Substitutions in a minibinder against a Pseudonocardia ACT domain protein

The target is an ACT domain-containing protein from Pseudonocardia, or possibly one domain of it, and the binder is a helical miniprotein of 92 residues. All structures and binding effects here come from prediction rather than measurement.

Target sequence: MADTRSTPEVLVTSSTLTRPTTATPAVEDCAQLVVEIGEPGTTLDALAKVVTMLRGRRWDVRAVDADLDAGVVRLSVRTDRAELLVGQLQRVVVVGSVSQG

Starting binder: SNLYKGRNWSKEEVVRELLRILRELRRAAERGASSREGMAILEEMFELALSYEDAPLSRKIREIVREARRKGSMSIEEVVDYGEDVYYNFLV

Predicted structure:
């Protein structure tokens, strides 16, 4: 007689609210960082240094967008420790400034 | 200290030695060493890094050194973070 639907997270299949639960959470959990290179003519070399550091420290980088003419590298990084990453980026020799978007 | 006396260290040799010392620092942190012990290891990395002549790099390393010393009191995790900063500035 005991019908134990003890966890009725279930009235489920009504599907009046069928939002996919498989959304791409990566974008929503990403920090957006803007890295300005100190000397724009060196941006490609600076990108190599930045990427090497990001990979070596195992940051979960989701996108890199480099504007070589402007001397700007934009990063999308999945992390809850963006302030730590900003500090690390600021201490790279070729980096002029770093901001969070 | 004896490792770079009387020698012209190539960048590659500095990188290799920095990595060896950084591994020592990481191991100290893993076993719960005090930040004082960690700082002593970090100071060895600073000395080695500053022995290498490259003006932009030396300037950045001196900035890192000043920041670390000005803090006075750091967690062992912060000490390791500075060691990694030194290493990665040399690696590329």
């Amino acid at each position: 007689m005991a019908d134990t639907r003890s966890t009725p997270e279930v009235l489920v299949t009504s599907s009046t609210l069928t939002r996919p639960t498989t959304a791409t959470p990566a974008v929503e959990d990403c920090a957006q960082l803007v890295v300005e290179i100190g000397e724009p003519g060196t941006t490609l070399d600076a990108l190599a240094k930045v990427v090497t550091m990001l990979r070596g420290r195992r940051w979960d980088v989701r996108a890199v967008d480099a504007d070589l003419d402007a001397g700007v590298v934009r990063l999308s990084v999945r992390t809850d420790r963006a302030e730590l990453l900003v500090g690390q980026l600021q201490r790279v020799v070729v980096v002029g400034s770093v901001s969070q978007g | 200290s004896n490792l770079y006396k009387g020698r012209n260290w190539s960048k590659e040799e500095v990188v290799r030695e920095l990595l060896r010392i950084l591994r020592e620092l990481r191991r100290a942190a893993e076993r719960g060493a005090s930040s004082r012990e960690g700082m002593a290891i970090l100071e060895e990395m600073f000395e080695l890094a500053l022995s290498y002549e490259d003006a932009p790099l030396s300037r950045k390393i001196r900035e890192i050194v000043r920041e670390a010393r000005r803090k006075g009191s750091m967690s062992i995790e912060e000490v390791v973070d500075y060691g990694e900063d030194v290493y990665y500035n040399f690696l590329v």

The site includes two helical stretches of the target, one carrying Lys49, Thr52, Met53, Gly56 and Arg57, the other Leu84, Gln88 and Arg91, followed by a loop with Val92 and Val93. The binder faces it mainly with helices 3 and 4. Each mutant makes substitutions in the running best, which is initially the starting binder.

Q: Could you check whether Y88S gives the target a stronger partner than the running best?

A: No, a far weaker one is predicted. Binder Tyr88, on helix 4, lies against target Met53, Gly56 and Arg57 and hydrogen bonds to the Gly56 backbone. With serine, no reliable bound arrangement emerges. Glycine leaves room on a helix surface for a ring, and serine is probably too small to cover that patch.

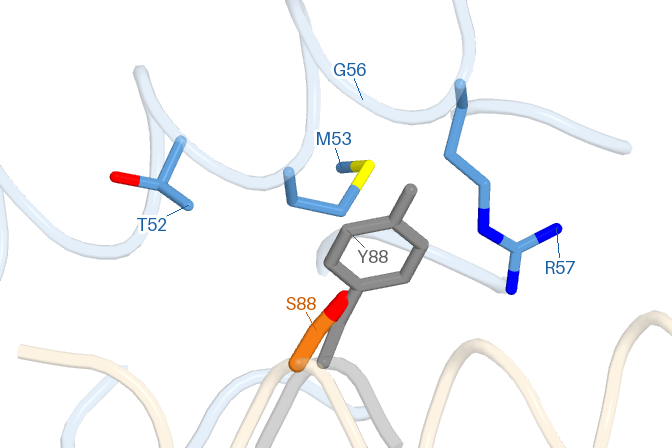
Y88S beside target Thr52, Met53, Gly56 and Arg57, with the old side chain gray, the new one orange and target residues blue. Here and below, any dashes link polar atoms that lie close in one sampled model; the text follows the consensus of the predictions, so the two can differ.

Q: What is the predicted binding consequence of E67K?

A: Decline, and a large one. Binder Glu67, on helix 3, only grazes target Arg91, yet the lysine mutant cannot be placed with confidence. Charges act at a distance, so a positive side chain may be repelled by the arginine even without close contact.

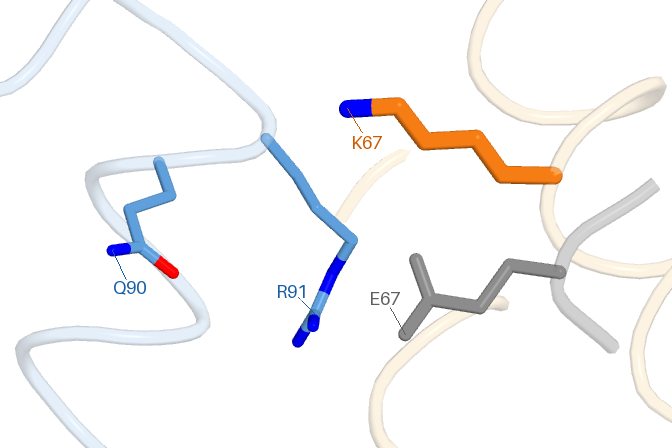
E67K with target Gln90 and Arg91.

Q: Is I64V likely to make the binder stickier toward the target?

A: No, likely less sticky. Binder Ile64, on helix 3, rests against target Arg91, and so does valine. New contacts even appear, from binder Asn89 to target Val92 and Val93 and from binder Val92 to target Ala48. The contacts do not explain the loss, though the smaller valine may support the arginine less snugly.

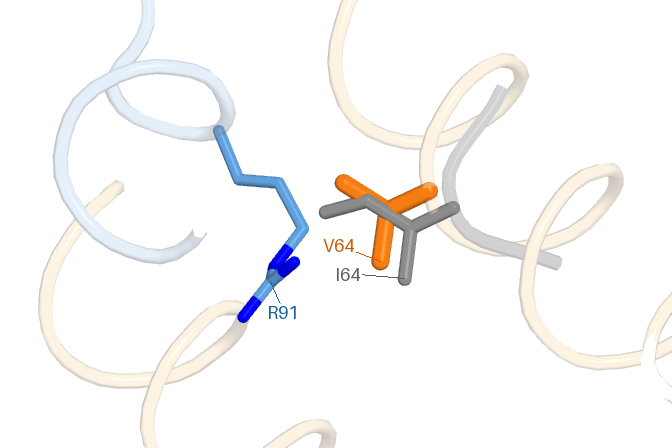
I64V next to target Arg91.

Q: Does I64V+D81S+D85E give the target a stronger partner than the running best?

A: No, the prediction is a far weaker one. On binder helix 4, Asp81 and Asp85 each form salt bridges with target Arg57 and Arg91, and Asp81 also hydrogen bonds to target Gln88. The mutant removes one acid, lengthens the other and repeats the unfavorable valine, leaving no convincing complex. The blame cannot be divided among them.

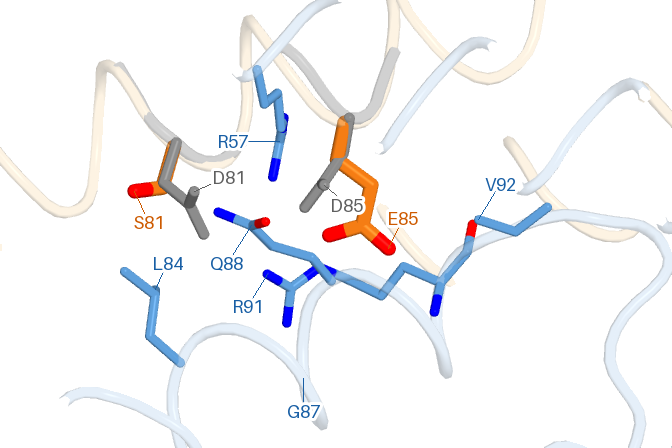
D81S+D85E laid onto the earlier design's pose, near target Arg57, Gln88 and Arg91.

Q: What verdict describes the computed effect of E67N on binding?

A: Decline, again steep. Asparagine shortens and neutralizes the binder side chain near target Arg91, and the binder's placement becomes uncertain. Since both a neutral and a positive replacement fare badly, the negative charge of Glu67 may itself matter.

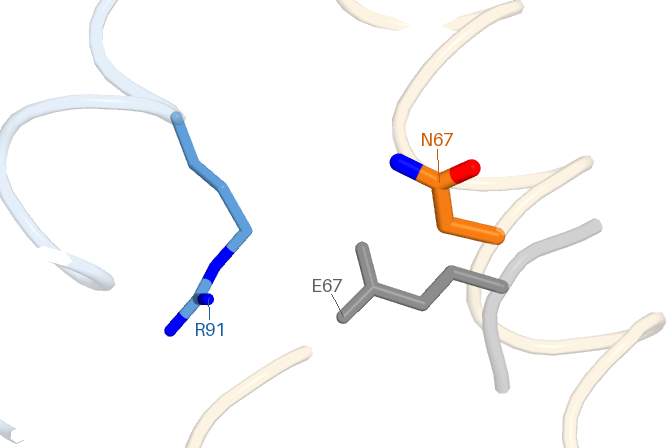
E67N alongside target Arg91.

Q: Is P56L+D85H+Y88N likely to make the binder stickier?

A: No, likely much less sticky. Binder Pro56, on helix 3, just brushes target Val93, but the other substitutions remove an acid paired with target Arg57 and Arg91 and the ring over target Met53 and Gly56. No dependable pose remains. Those losses are plausible causes, though none is isolated here.

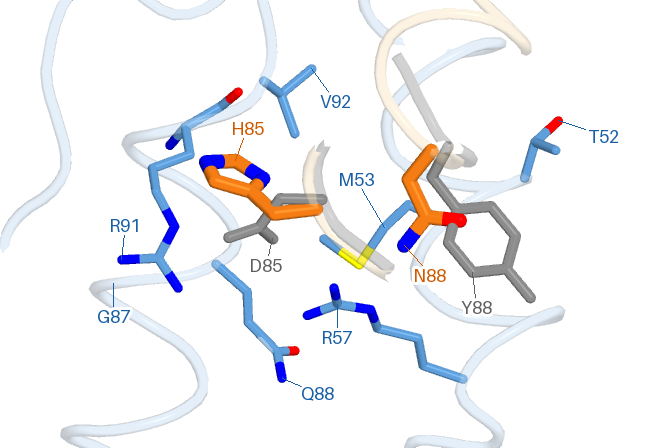
D85H+Y88N overlaid on the earlier design's pose, with target Met53, Arg57 and Arg91.

Q: Could you check whether D85W makes a stronger partner for the target?

A: It makes a far weaker one in the model. Binder Asp85 pairs with target Arg57 and Arg91, whereas the tryptophan mutant has no well-defined binding position. A bulky, uncharged ring probably fits poorly between these arginines.

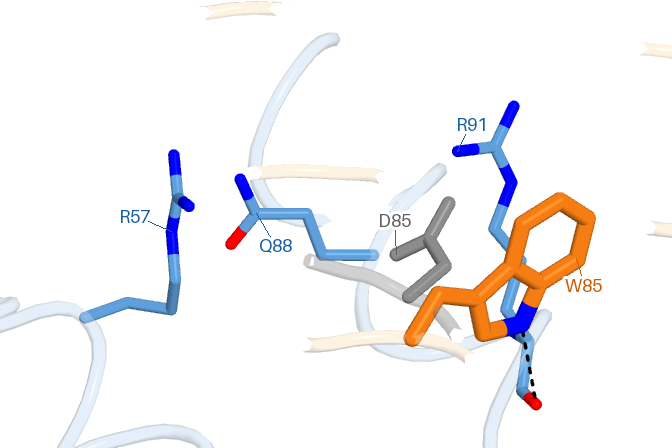
D85W among target Arg57, Gln88 and Arg91.

Q: How is binding expected to respond to L57F+Y82D+Y88T?

A: Decline, by a wide margin. Binder Leu57, on helix 3, lightly touches target Val93, while Tyr82, on helix 4, leans on target Arg91. The mutant enlarges the leucine, removes the rings of both Tyr82 and Tyr88, and yields no trustworthy complex. Losing Tyr88 could be enough, judging by Y88S, but the others may contribute.

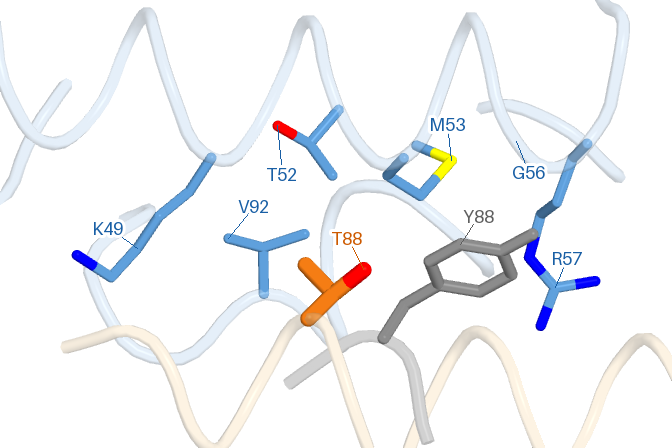
Y88T with target Thr52, Met53, Gly56 and Arg57.

Q: Is L91Y likely to make the binder stickier toward the target?

A: No, likely less sticky. Binder Leu91, at the end of helix 4, sits against target Thr52. Tyrosine keeps that contact, both it and binder Asn89 gain backbone hydrogen bonds with target Lys49, and binder Tyr88 reaches Thr52. However, Tyr88 loses its hydrogen bond to target Gly56, and binder Val92 leaves Thr52. The rearrangement seems to cost more than it returns.

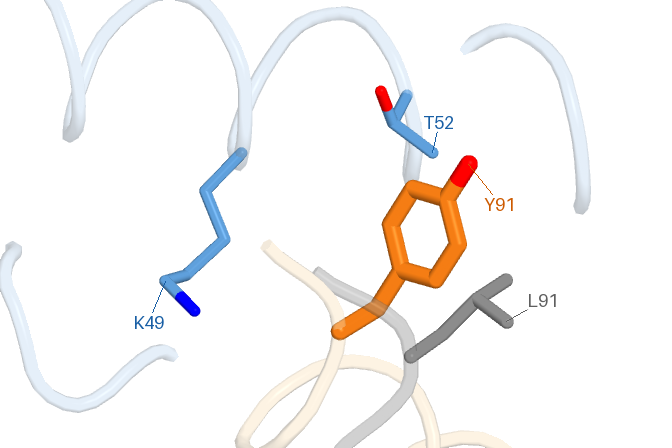
L91Y near target Lys49 and Thr52.

Q: Would K60W give the target a stronger partner than the running best?

A: No, a much weaker one is expected. Binder Lys60, on helix 3, lies along target Arg91 and Val93, and with tryptophan the model cannot settle on a pose. A slim, flexible chain may fit here where a rigid double ring cannot.

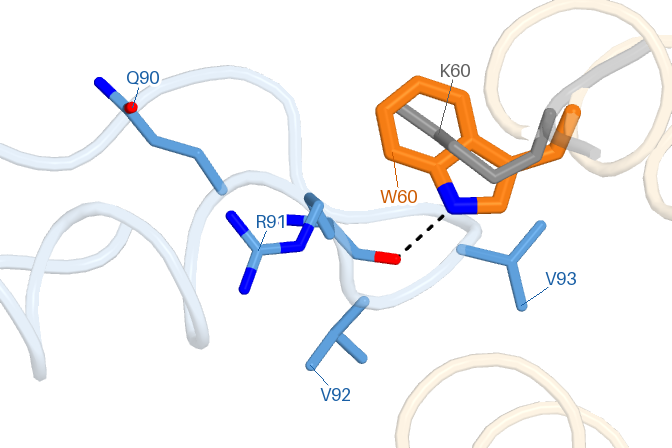
K60W beside target Gln90, Arg91, Val92 and Val93.

Q: What is the modelled binding consequence of Y88W?

A: Decline, a severe one. Tryptophan keeps binder position 88 aromatic, but the fit against target Met53, Gly56 and Arg57 is no longer reliably recovered. With smaller and larger residues both losing, this patch appears to prefer tyrosine's shape and hydrogen bonding.

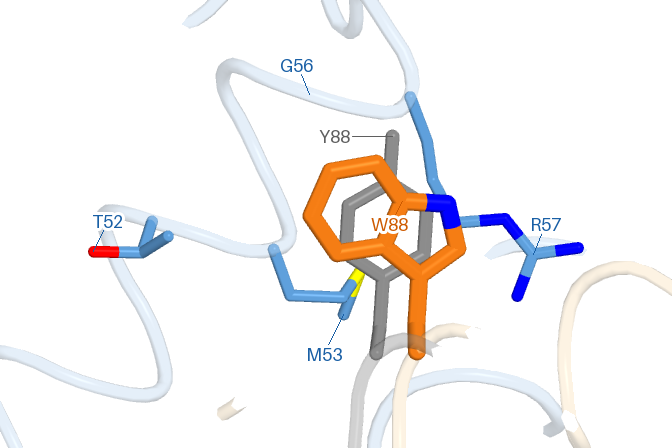
Y88W with target Thr52, Met53, Gly56 and Arg57.

Q: Is D81W likely to make the binder stickier?

A: Yes, likely stickier. Binder position 81 gives up its salt bridges to target Arg57 and Arg91 and its hydrogen bond to target Gln88. Tryptophan keeps the backbone hydrogen bond with Arg57 and settles against target Leu84. Covering that nonpolar side chain may outweigh the lost polar contacts, especially with binder Asp85 still available to the arginines. This mutant becomes the running best.

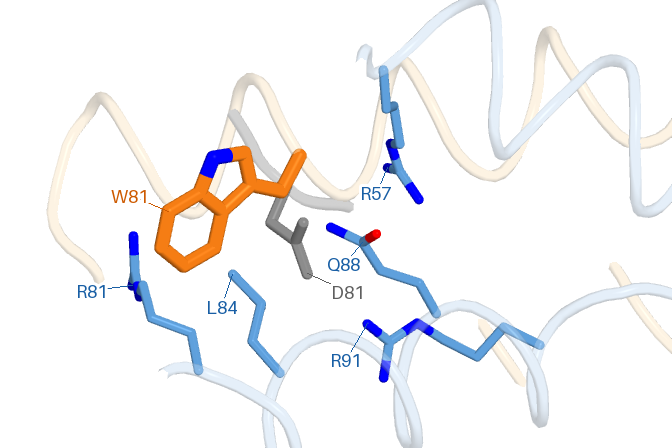
D81W among target Arg57, Leu84, Gln88 and Arg91.

Q: Could you check whether S35A+W81D+D85S gives the target a stronger partner than the running best?

A: Yes, a stronger partner is predicted. Binder position 81 returns to aspartate, trading target Leu84 for its earlier bonds to target Arg57, Gln88 and Arg91. Binder Ser85 replaces salt bridges with hydrogen bonds to both arginines and still nestles against Arg91. Position 35, on binder helix 2, has no lasting target contact before or after.

An acid at 81 and a small polar residue at 85 may satisfy the arginines with less crowding of negative charge, but no substitution can take sole credit. The running best is now the starting binder with S35A+D85S.

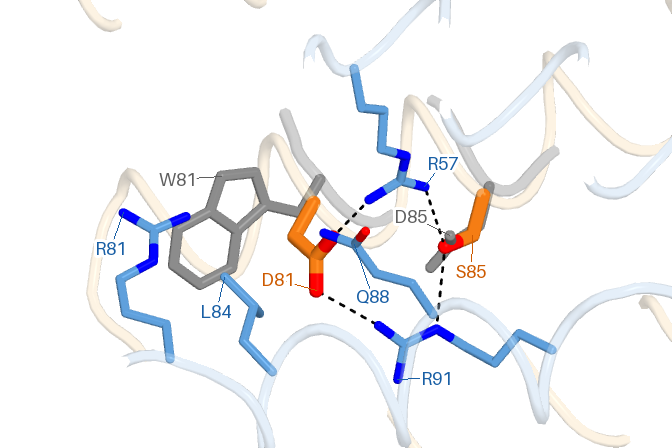
W81D+D85S with target Arg57, Leu84, Gln88 and Arg91.

Q: What verdict sums up the predicted effect of Y88P on binding?

A: Decline, and a sharp one. In the running best, binder Tyr88 covers target Thr52, Met53, Gly56 and Arg57, while the proline mutant has no credible pose. Proline removes the ring and cannot donate a backbone hydrogen bond, so it may also distort helix 4.

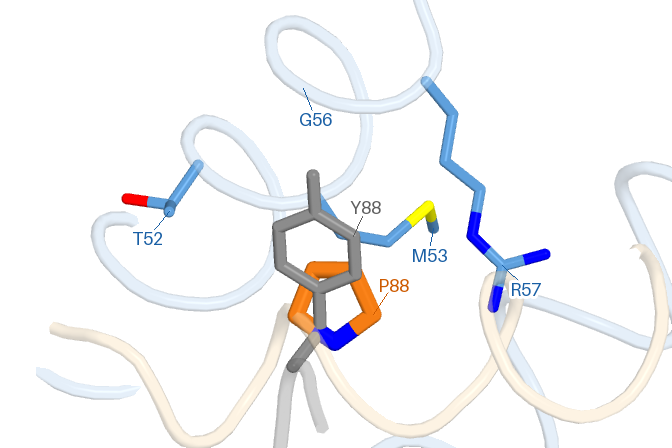
Y88P laid onto the earlier design's pose, by target Thr52, Met53, Gly56 and Arg57.

Q: Is D81I likely to make the binder stickier toward the target?

A: No, likely far less sticky. Isoleucine cannot reproduce the salt bridges from binder Asp81 to target Arg57 and Arg91, and the complex becomes uncertain. Tryptophan helped here, so charge is not the whole story. Isoleucine may be too short to reach target Leu84, or the acid may matter more now that binder position 85 is neutral.

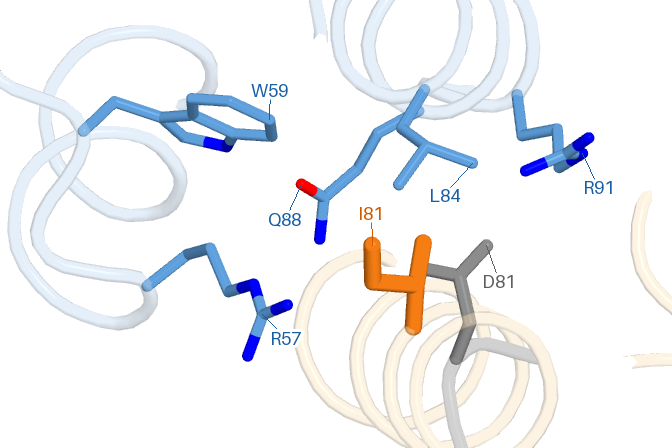
D81I near target Arg57, Trp59, Leu84, Gln88 and Arg91.

Q: Does L57Y give the target a stronger partner than the running best?

A: Yes, it is computed to be stronger. Binder Leu57 by now rests on target Val93. Tyrosine preserves that contact and adds a hydrogen bond to target Lys49, which suggests that a ring with a polar tip suits this mixed surface. Elsewhere, binder Arg59 gains a salt bridge with target Glu39 and binder Lys60 meets target Val92, while binder Val92 stops leaning on target Lys49. L57Y joins the running best.

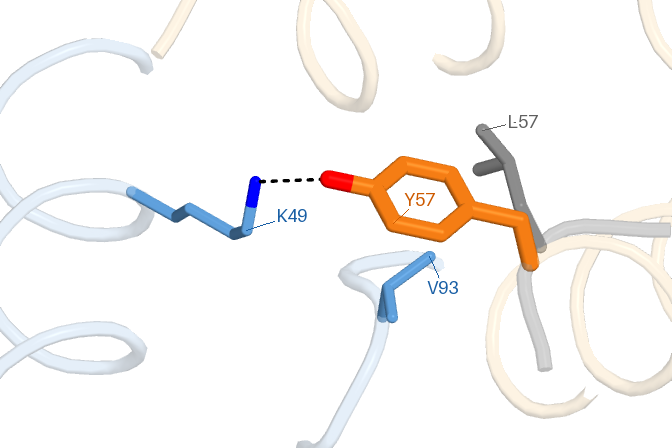
L57Y with target Lys49 and Val93.

Q: What is the expected binding consequence of L91I?

A: Decline. Binder position 91 touches target Thr52 with either residue, but the distant salt bridge from binder Arg59 to target Glu39 disappears. Isoleucine branches closer to the backbone and may shift how the binder sits, though the link is unclear.

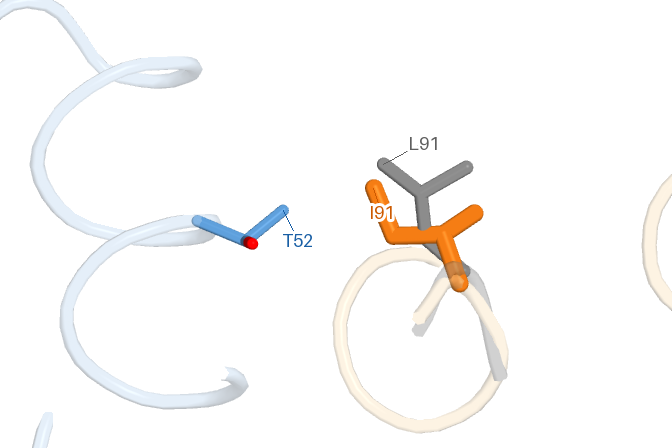
L91I next to target Thr52.

Q: Is Y82Q+S85D+N89F likely to make the binder stickier?

A: No, likely much less sticky. Binder Asn89, on helix 4, hydrogen bonds to the backbone of target Arg91 and Val93, which a phenylalanine side chain cannot do. The mutant also takes the Tyr82 ring away from target Arg91 and restores the acid at binder position 85. It has no reliable pose, and the individual effects cannot be separated.

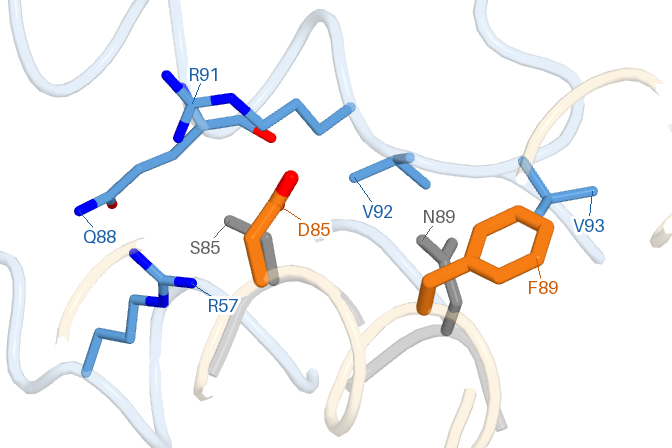
S85D+N89F overlaid on the earlier design's pose, with target Arg57, Arg91, Val92 and Val93.

The best design overall carries S35A+L57Y+D85S. It is predicted to bind far better than the starting binder, and its interface is modelled with confidence.

Final binder: SNLYKGRNWSKEEVVRELLRILRELRRAAERGASAREGMAILEEMFELALSYEDAPYSRKIREIVREARRKGSMSIEEVVDYGESVYYNFLV

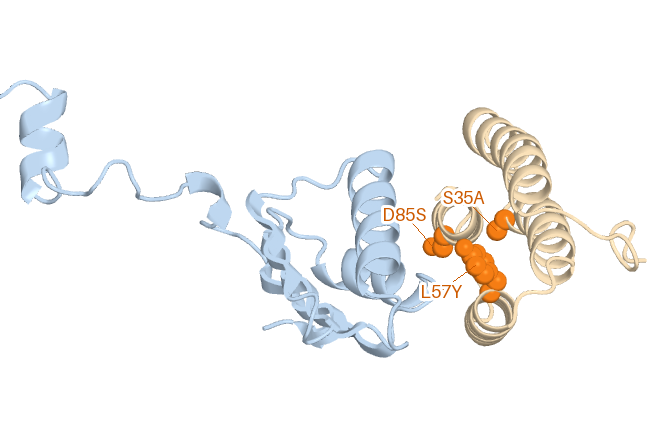
The whole final complex, with the target pale blue, the binder pale orange and the side chains of S35A+L57Y+D85S as orange spheres.

The predictions favor a binder that surrounds target Arg57 and Arg91 with acids and small polar groups. In the best design, binder Asp81 and Ser85 engage both arginines, Glu84 pairs with Arg57, and Glu67 pairs with Arg91, against which binder Ile64 and Tyr82 also rest. Tryptophan is an alternative at binder position 81, at least alongside Asp85.

Around that center, they favor binder Tyr88 over target Met53 and Gly56, binder Leu91 against target Thr52, and binder Tyr57 spanning target Lys49 and Val93. Binder Lys60 and Asn89 supply hydrogen bonds to the target backbone in and beside the Val93 loop.

The changes to avoid, on these predictions, are replacing binder Tyr88, removing the acid at 67, putting tryptophan at 60 or 85, and pairing Ile81 with Ser85. Valine at 64 and isoleucine or tyrosine at 91 also lower predicted binding despite keeping their local contacts, so exact shape appears to matter along with chemistry.